User: The target is the plasmid stabilization system protein from the Chryseobacterium group.

Target sequence: MGCKAIISPVAKFNVREAVAYYKKVASLKVAQNFVKDYELTLQTILRSPFFQIYYKDFRGLPFKKYPYVIFYQIDEEQKLIYVKGVFHGRQNTSKRPV

Starting minibinder: ESAAEKLKKAMIKQLDFFEKNEGDPFKVANKISKELDKFLKKNGLSDDKYYHLAQFFVIILLENKDPYKKAVDLIKAIQ

Structure prediction before any mutation:
């Protein structure tokens, strides 16, 4: 059985700001595709959460299409994934293994 | 002065700013995020690890009722 997600207020804010940005500078369709990429990335984490550690208990998984990373922490005992932030990547992180 | 020491000093300054500012925590943390981004660019500190540590620093400031200890721990860990 996979993990359940808890989305922090910071991560919710990050997603809202990214959506607003893409609506403004591109289109509603581009913003909708951002959300799809976010959801698919989160589902990948929930099924197999042990991706690259960035610092202490902060792990991350880059999006497939958009230059963003989901940063999260794991509670193995409760099978919970705490999504801590969703940030724009400064450089290509697609080289980090899943 | 090393890249790590430059970043530590910048983060200590931002931690002090966060503690002294009684405004909306999200707005304060957003200012800190922008200041750290400008600092990294200005000083040529473009290594991904420094960018990620700045992001985690901002998360820590917003995450807990008592963020100071965790923020200091992150600052001490910078190499």

None of these binders has been made or assayed; all structures and binding effects are predictions.

What does the binder substitution D48P do?

Advisor: It is predicted to be helpful, and this variant becomes the current lead. Asp48, in binder helix 3, grazes target Arg90 and Gln91, while proline grazes only Arg90. Such faint contacts don't explain the gain.

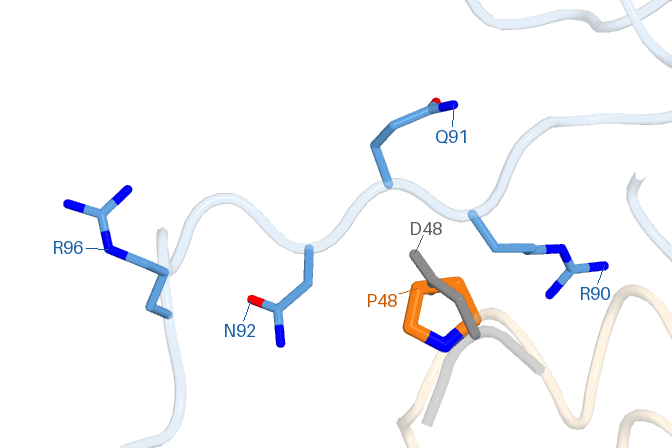
D48P near target Arg90, Gln91 and Asn92, with the old side chain gray, the new one orange and target residues blue. These views use one predicted model apiece and draw its polar contacts as dashes; the description keeps to bonds found in a majority of the models.

User: What about F56Y/I59L/E63T?

Advisor: A large predicted loss. In the lead, binder Phe56 lies against target Tyr54, Tyr55, Phe58 and Phe71, and binder Ile59 against target Phe58, Lys84 and Phe87. The binder's loop residue Glu63 forms a salt bridge with that lysine. The variant cannot be placed reliably, and no substitution can be singled out.

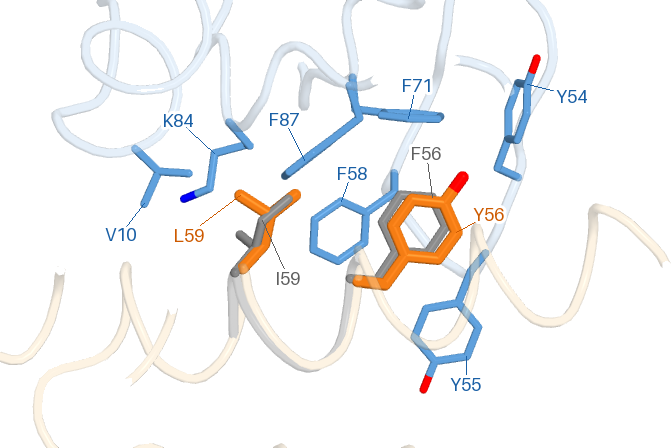
I59L and F56Y overlaid on the earlier pose, with target Tyr55, Phe58, Phe71 and Phe87.

User: And I59W alone?

Advisor: It is predicted to be very harmful. No dependable binding mode emerges, perhaps because the bulky indole cannot fit where isoleucine meets target Phe58, Lys84 and Phe87.

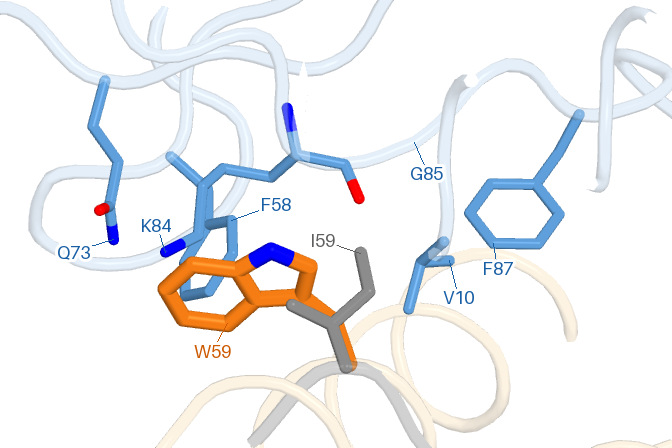
I59W overlaid on the earlier pose, with target Phe58, Lys84 and Phe87.

User: How does L74T fare?

Advisor: It is expected to reduce affinity sharply. Leu74, in binder helix 4, rests against target Tyr55; with threonine, the binder's placement is uncertain. A shorter, more polar side chain probably covers that ring poorly.

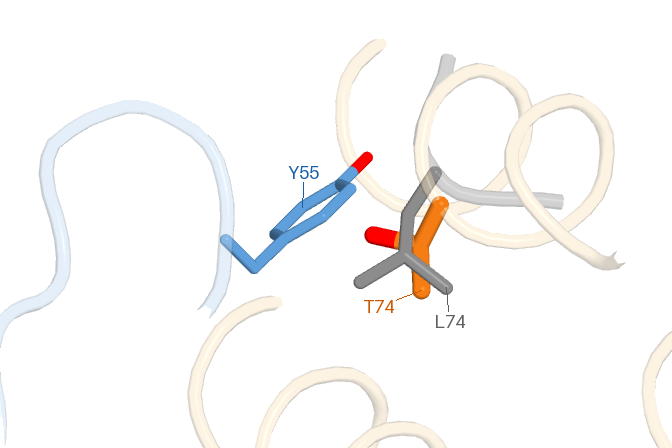
L74T beside target Tyr55.

User: What happens with H52I/F56L/L74I?

Advisor: The combination is predicted to be strongly deleterious. Binder His52, in helix 3, touches target Tyr54 and Phe71, so all three original residues meet the same aromatic patch. The variant has no trustworthy pose, and the individual effects can't be separated.

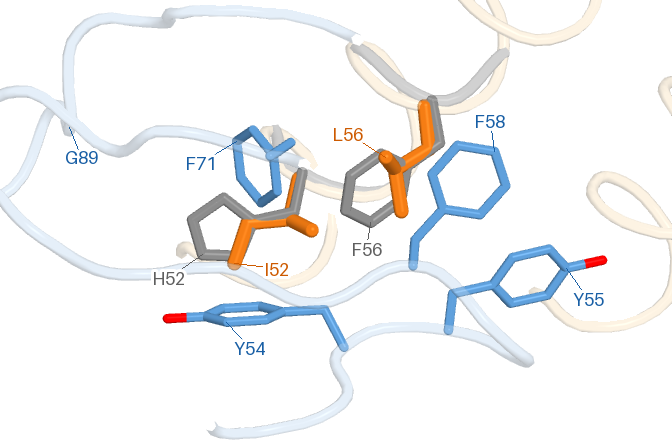
F56L and H52I with target Tyr54, Tyr55, Phe58 and Phe71.

User: And L53M/Q55N/I60A?

Advisor: This is predicted to destabilize the complex greatly. Along the lead's helix 3, Leu53 meets target Tyr55, Ile60 meets target Phe58, and Gln55 lies on target Phe87 while hydrogen-bonding to the backbone of target His88. Shorter side chains at 55 and 60 may fall out of reach, though the variant's geometry is too uncertain to tell.

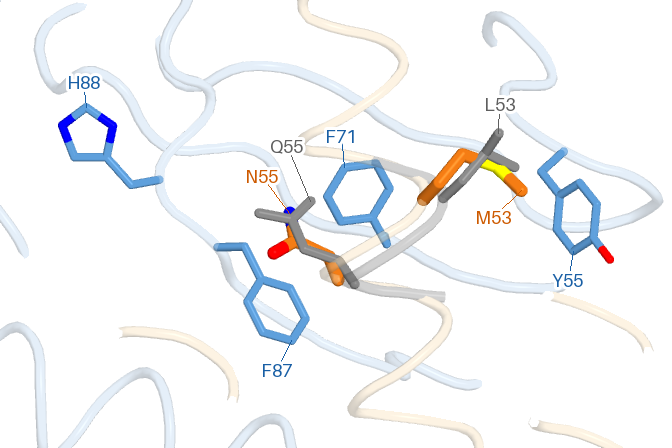
Q55N and L53M with target Tyr55, Phe87 and His88.

User: What does F56G do?

Advisor: It brings a severe predicted loss, with no well-defined complex. Glycine removes the ring nestled among target Tyr54, Tyr55, Phe58 and Phe71, likely leaving a cavity and perhaps loosening binder helix 3.

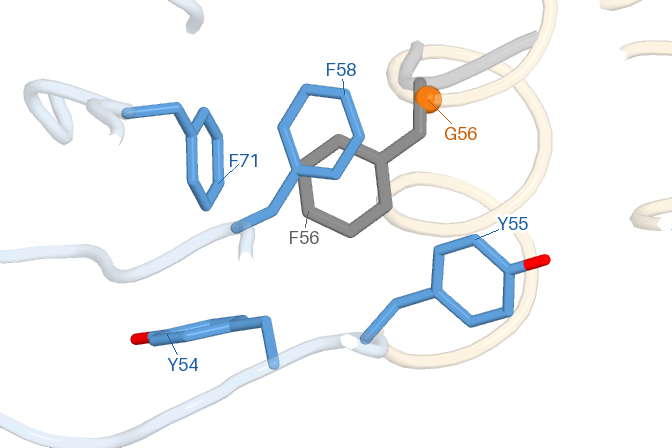
F56G overlaid on the earlier pose, with target Tyr54, Tyr55, Phe58 and Phe71.

User: And F26G?

Advisor: It is predicted to be harmful, though less so than F56G. Phe26, in binder helix 2, covers target Pro9, Val10 and Phe13, whereas glycine makes no lasting contact. Exposing this hydrophobic patch is the likely cost.

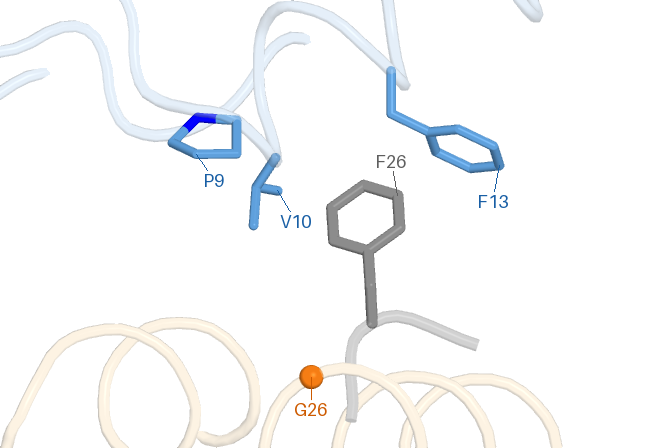
F26G with target Pro9, Val10 and Phe13.

User: What about H52V?

Advisor: Affinity is expected to fall steeply. Histidine sits against target Tyr54 and Phe71, but valine only brushes Tyr54. Binder Leu53 and Ile60 also lose target Tyr55 and Phe58, respectively, although binder Tyr51 picks up target Gln91. The histidine ring may help seat the whole helix.

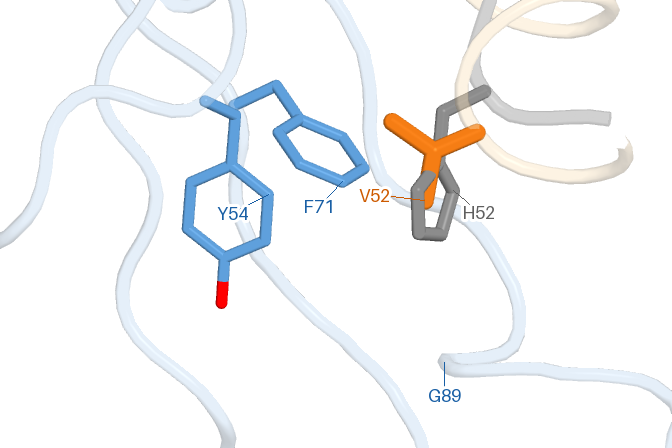
H52V with target Tyr54, Phe71 and Gly89.

User: How does N30M fare?

Advisor: A large predicted gain, so it joins D48P in the current lead. Both side chains reach from binder helix 2 to target Phe13, but flexible, nonpolar methionine plausibly suits an aromatic face better than an amide does. The gain comes despite losing the salt bridge between binder Glu63 and target Lys84.

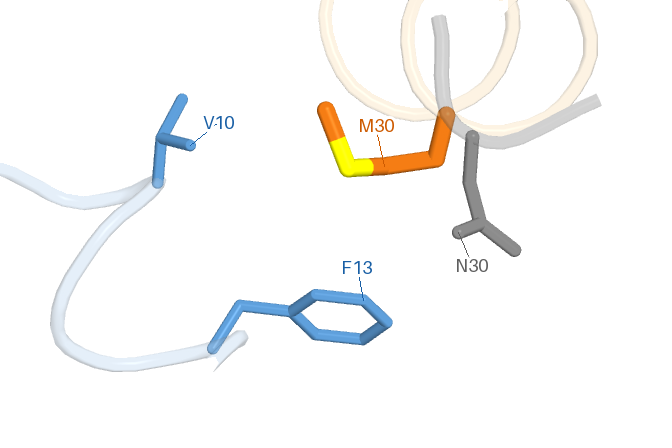
N30M with target Val10 and Phe13.

User: What happens with F26W/L53F/L74Q?

Advisor: It is predicted to be highly deleterious. In the lead, Phe26 covers the patch around target Val10, while Leu53 and Leu74 touch target Tyr55, with Leu74 also making a backbone hydrogen bond to it. Larger rings might crowd these sites and glutamine might be too polar, but there is no reliable pose to decide.

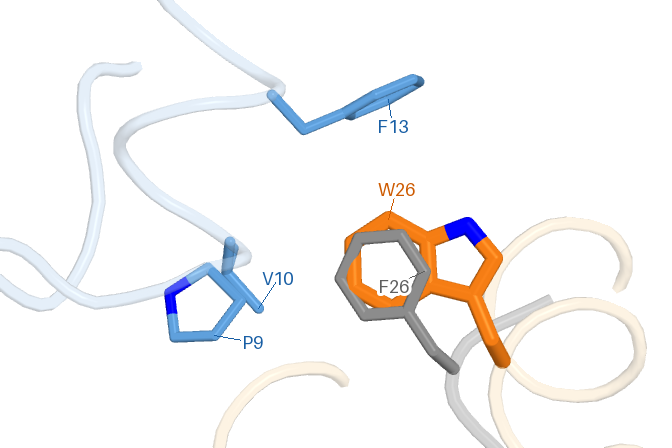
F26W with target Pro9, Val10 and Phe13.

User: And K41Q/Q55Y/I60K?

Advisor: The complex is predicted to be greatly destabilized, and its arrangement is unresolved. Binder Lys41, in helix 2, has no persistent target contact. Suspicion therefore falls on added bulk beside target Phe87 or a charge beside target Phe58, though neither is isolated.

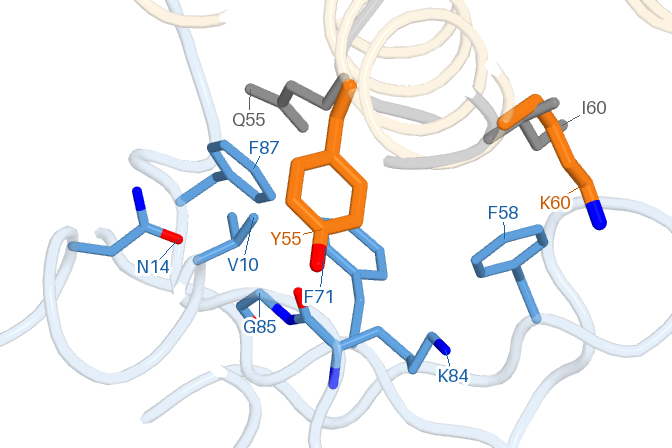
Q55Y and I60K overlaid on the earlier pose, with target Phe58, Phe71 and Phe87.

User: What about F26L/Y51W/F56L?

Advisor: It is predicted to be neutral, so the current lead stays. Binder Leu26 keeps only target Val10, binder Leu56 keeps only target Phe58 and Phe71, and binder Leu53 loses target Tyr55. In exchange, binder Trp51 reaches target Arg90, binder Gln55 and Ile59 meet target Phe71, and Gln55 regains its hydrogen bond to target His88. These changes may cancel.

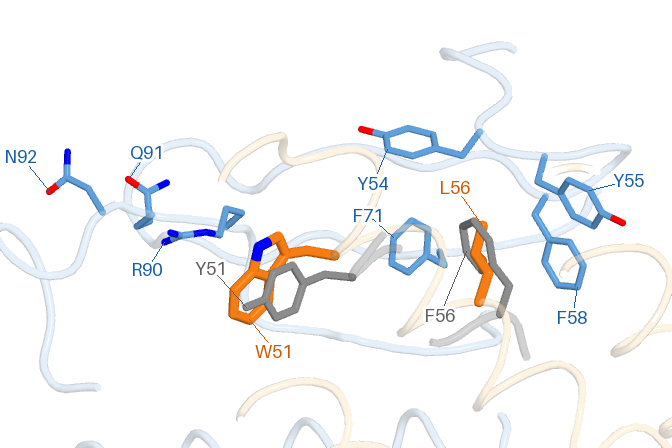
F56L and Y51W with target Phe58, Phe71 and Arg90.

User: And F26L/F56I/A77S?

Advisor: This variant is expected to enhance affinity, and all three substitutions enter the current lead. Binder Ile56 retains phenylalanine's aromatic partners, binder Leu26 holds target Val10 and Phe13 but not Pro9, and Ser77 in binder helix 4 skims target Tyr55, as alanine does. Again, binder Gln55 and Ile59 gain target Phe71, and the hydrogen bond to target His88 returns. Trimmer side chains may let helix 3 settle closer, but the credit belongs to the set.

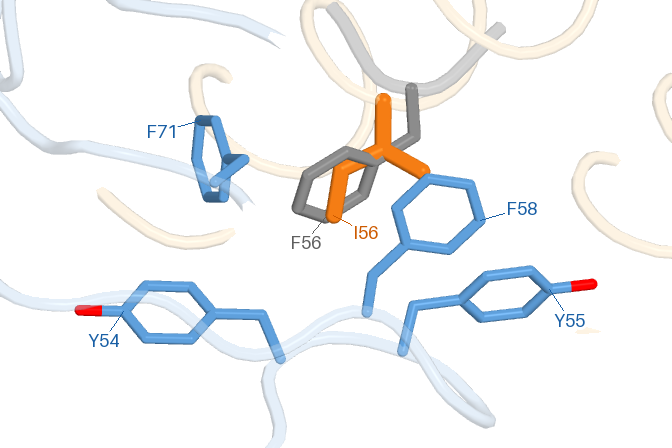
F56I with target Tyr54, Tyr55, Phe58 and Phe71.

User: What does I56V do?

Advisor: It gives a predicted loss. Valine still touches target Tyr55, Phe58 and Phe71 but misses Tyr54. One carbon smaller than isoleucine, it probably underfills the site.

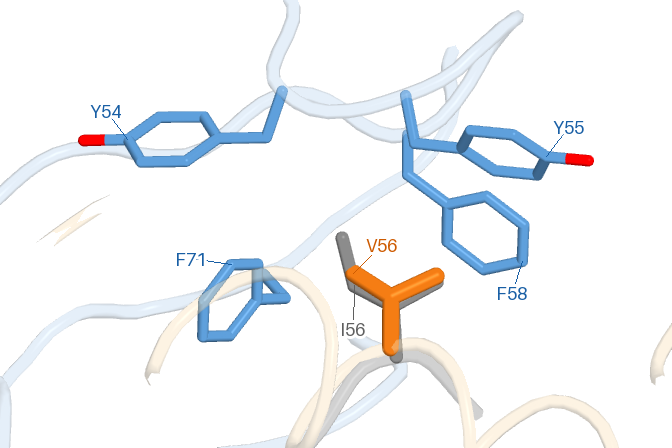
I56V with target Tyr54, Tyr55, Phe58 and Phe71.

User: How does E19L/E35K/L53K fare?

Advisor: It is predicted to be deleterious. Binder positions 19 and 35, in helices 1 and 2, have no stable target contact before or after. Binder Lys53 still meets target Tyr55, but binder Ile60 loses that ring. A charge may suit this spot less than leucine, although the other substitutions could contribute.

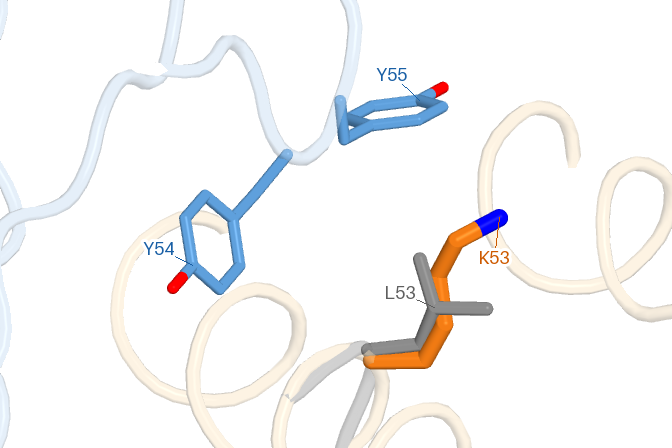
L53K with target Tyr54 and Tyr55.

User: Which design comes out best, and what does this target want?

Advisor: The best carries F26L/N30M/D48P/F56I/A77S, a large predicted gain over the start, with a confidently modelled interface.

Its sequence: ESAAEKLKKAMIKQLDFFEKNEGDPLKVAMKISKELDKFLKKNGLSDPKYYHLAQIFVIILLENKDPYKKAVDLIKSIQ

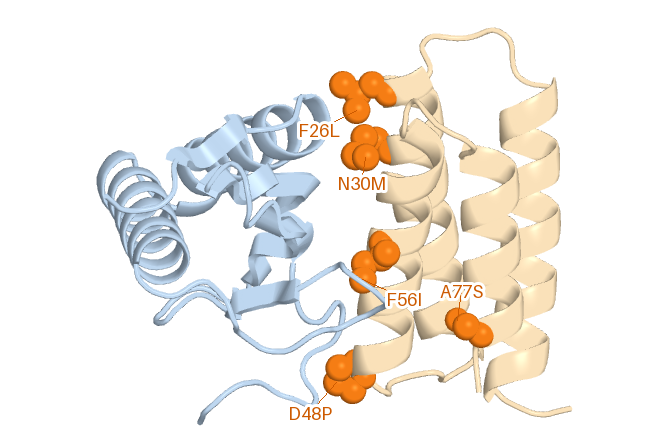
The whole final complex, target pale blue and binder pale orange, with side chains that differ from the start as orange spheres.

The predictions favor closely fitting nonpolar side chains on two target patches. The main one, formed by Tyr54, Tyr55, Phe58, Phe71 and Phe87, takes the binder's isoleucines at 56, 59 and 60, leucines at 53 and 74, and histidine ring at 52. The other, around target Val10 and Phe13, favors methionine at binder position 30 and leucine or phenylalanine at 26.

Polar contacts complete the modelled interface. Binder His52 and Gln55 hydrogen-bond to the backbone of target Gly89 and His88, respectively, and binder Glu63 and Asp73 pair with target Lys84 and Lys56, though no variant isolates the value of these bonds.

In the binder, the predictions argue against glycine at 26 or 56, valine at 52 or 56, threonine at 74 and tryptophan at 59. Lysine at 53 or 60 also looks unfavorable, but that evidence comes only from combined substitutions.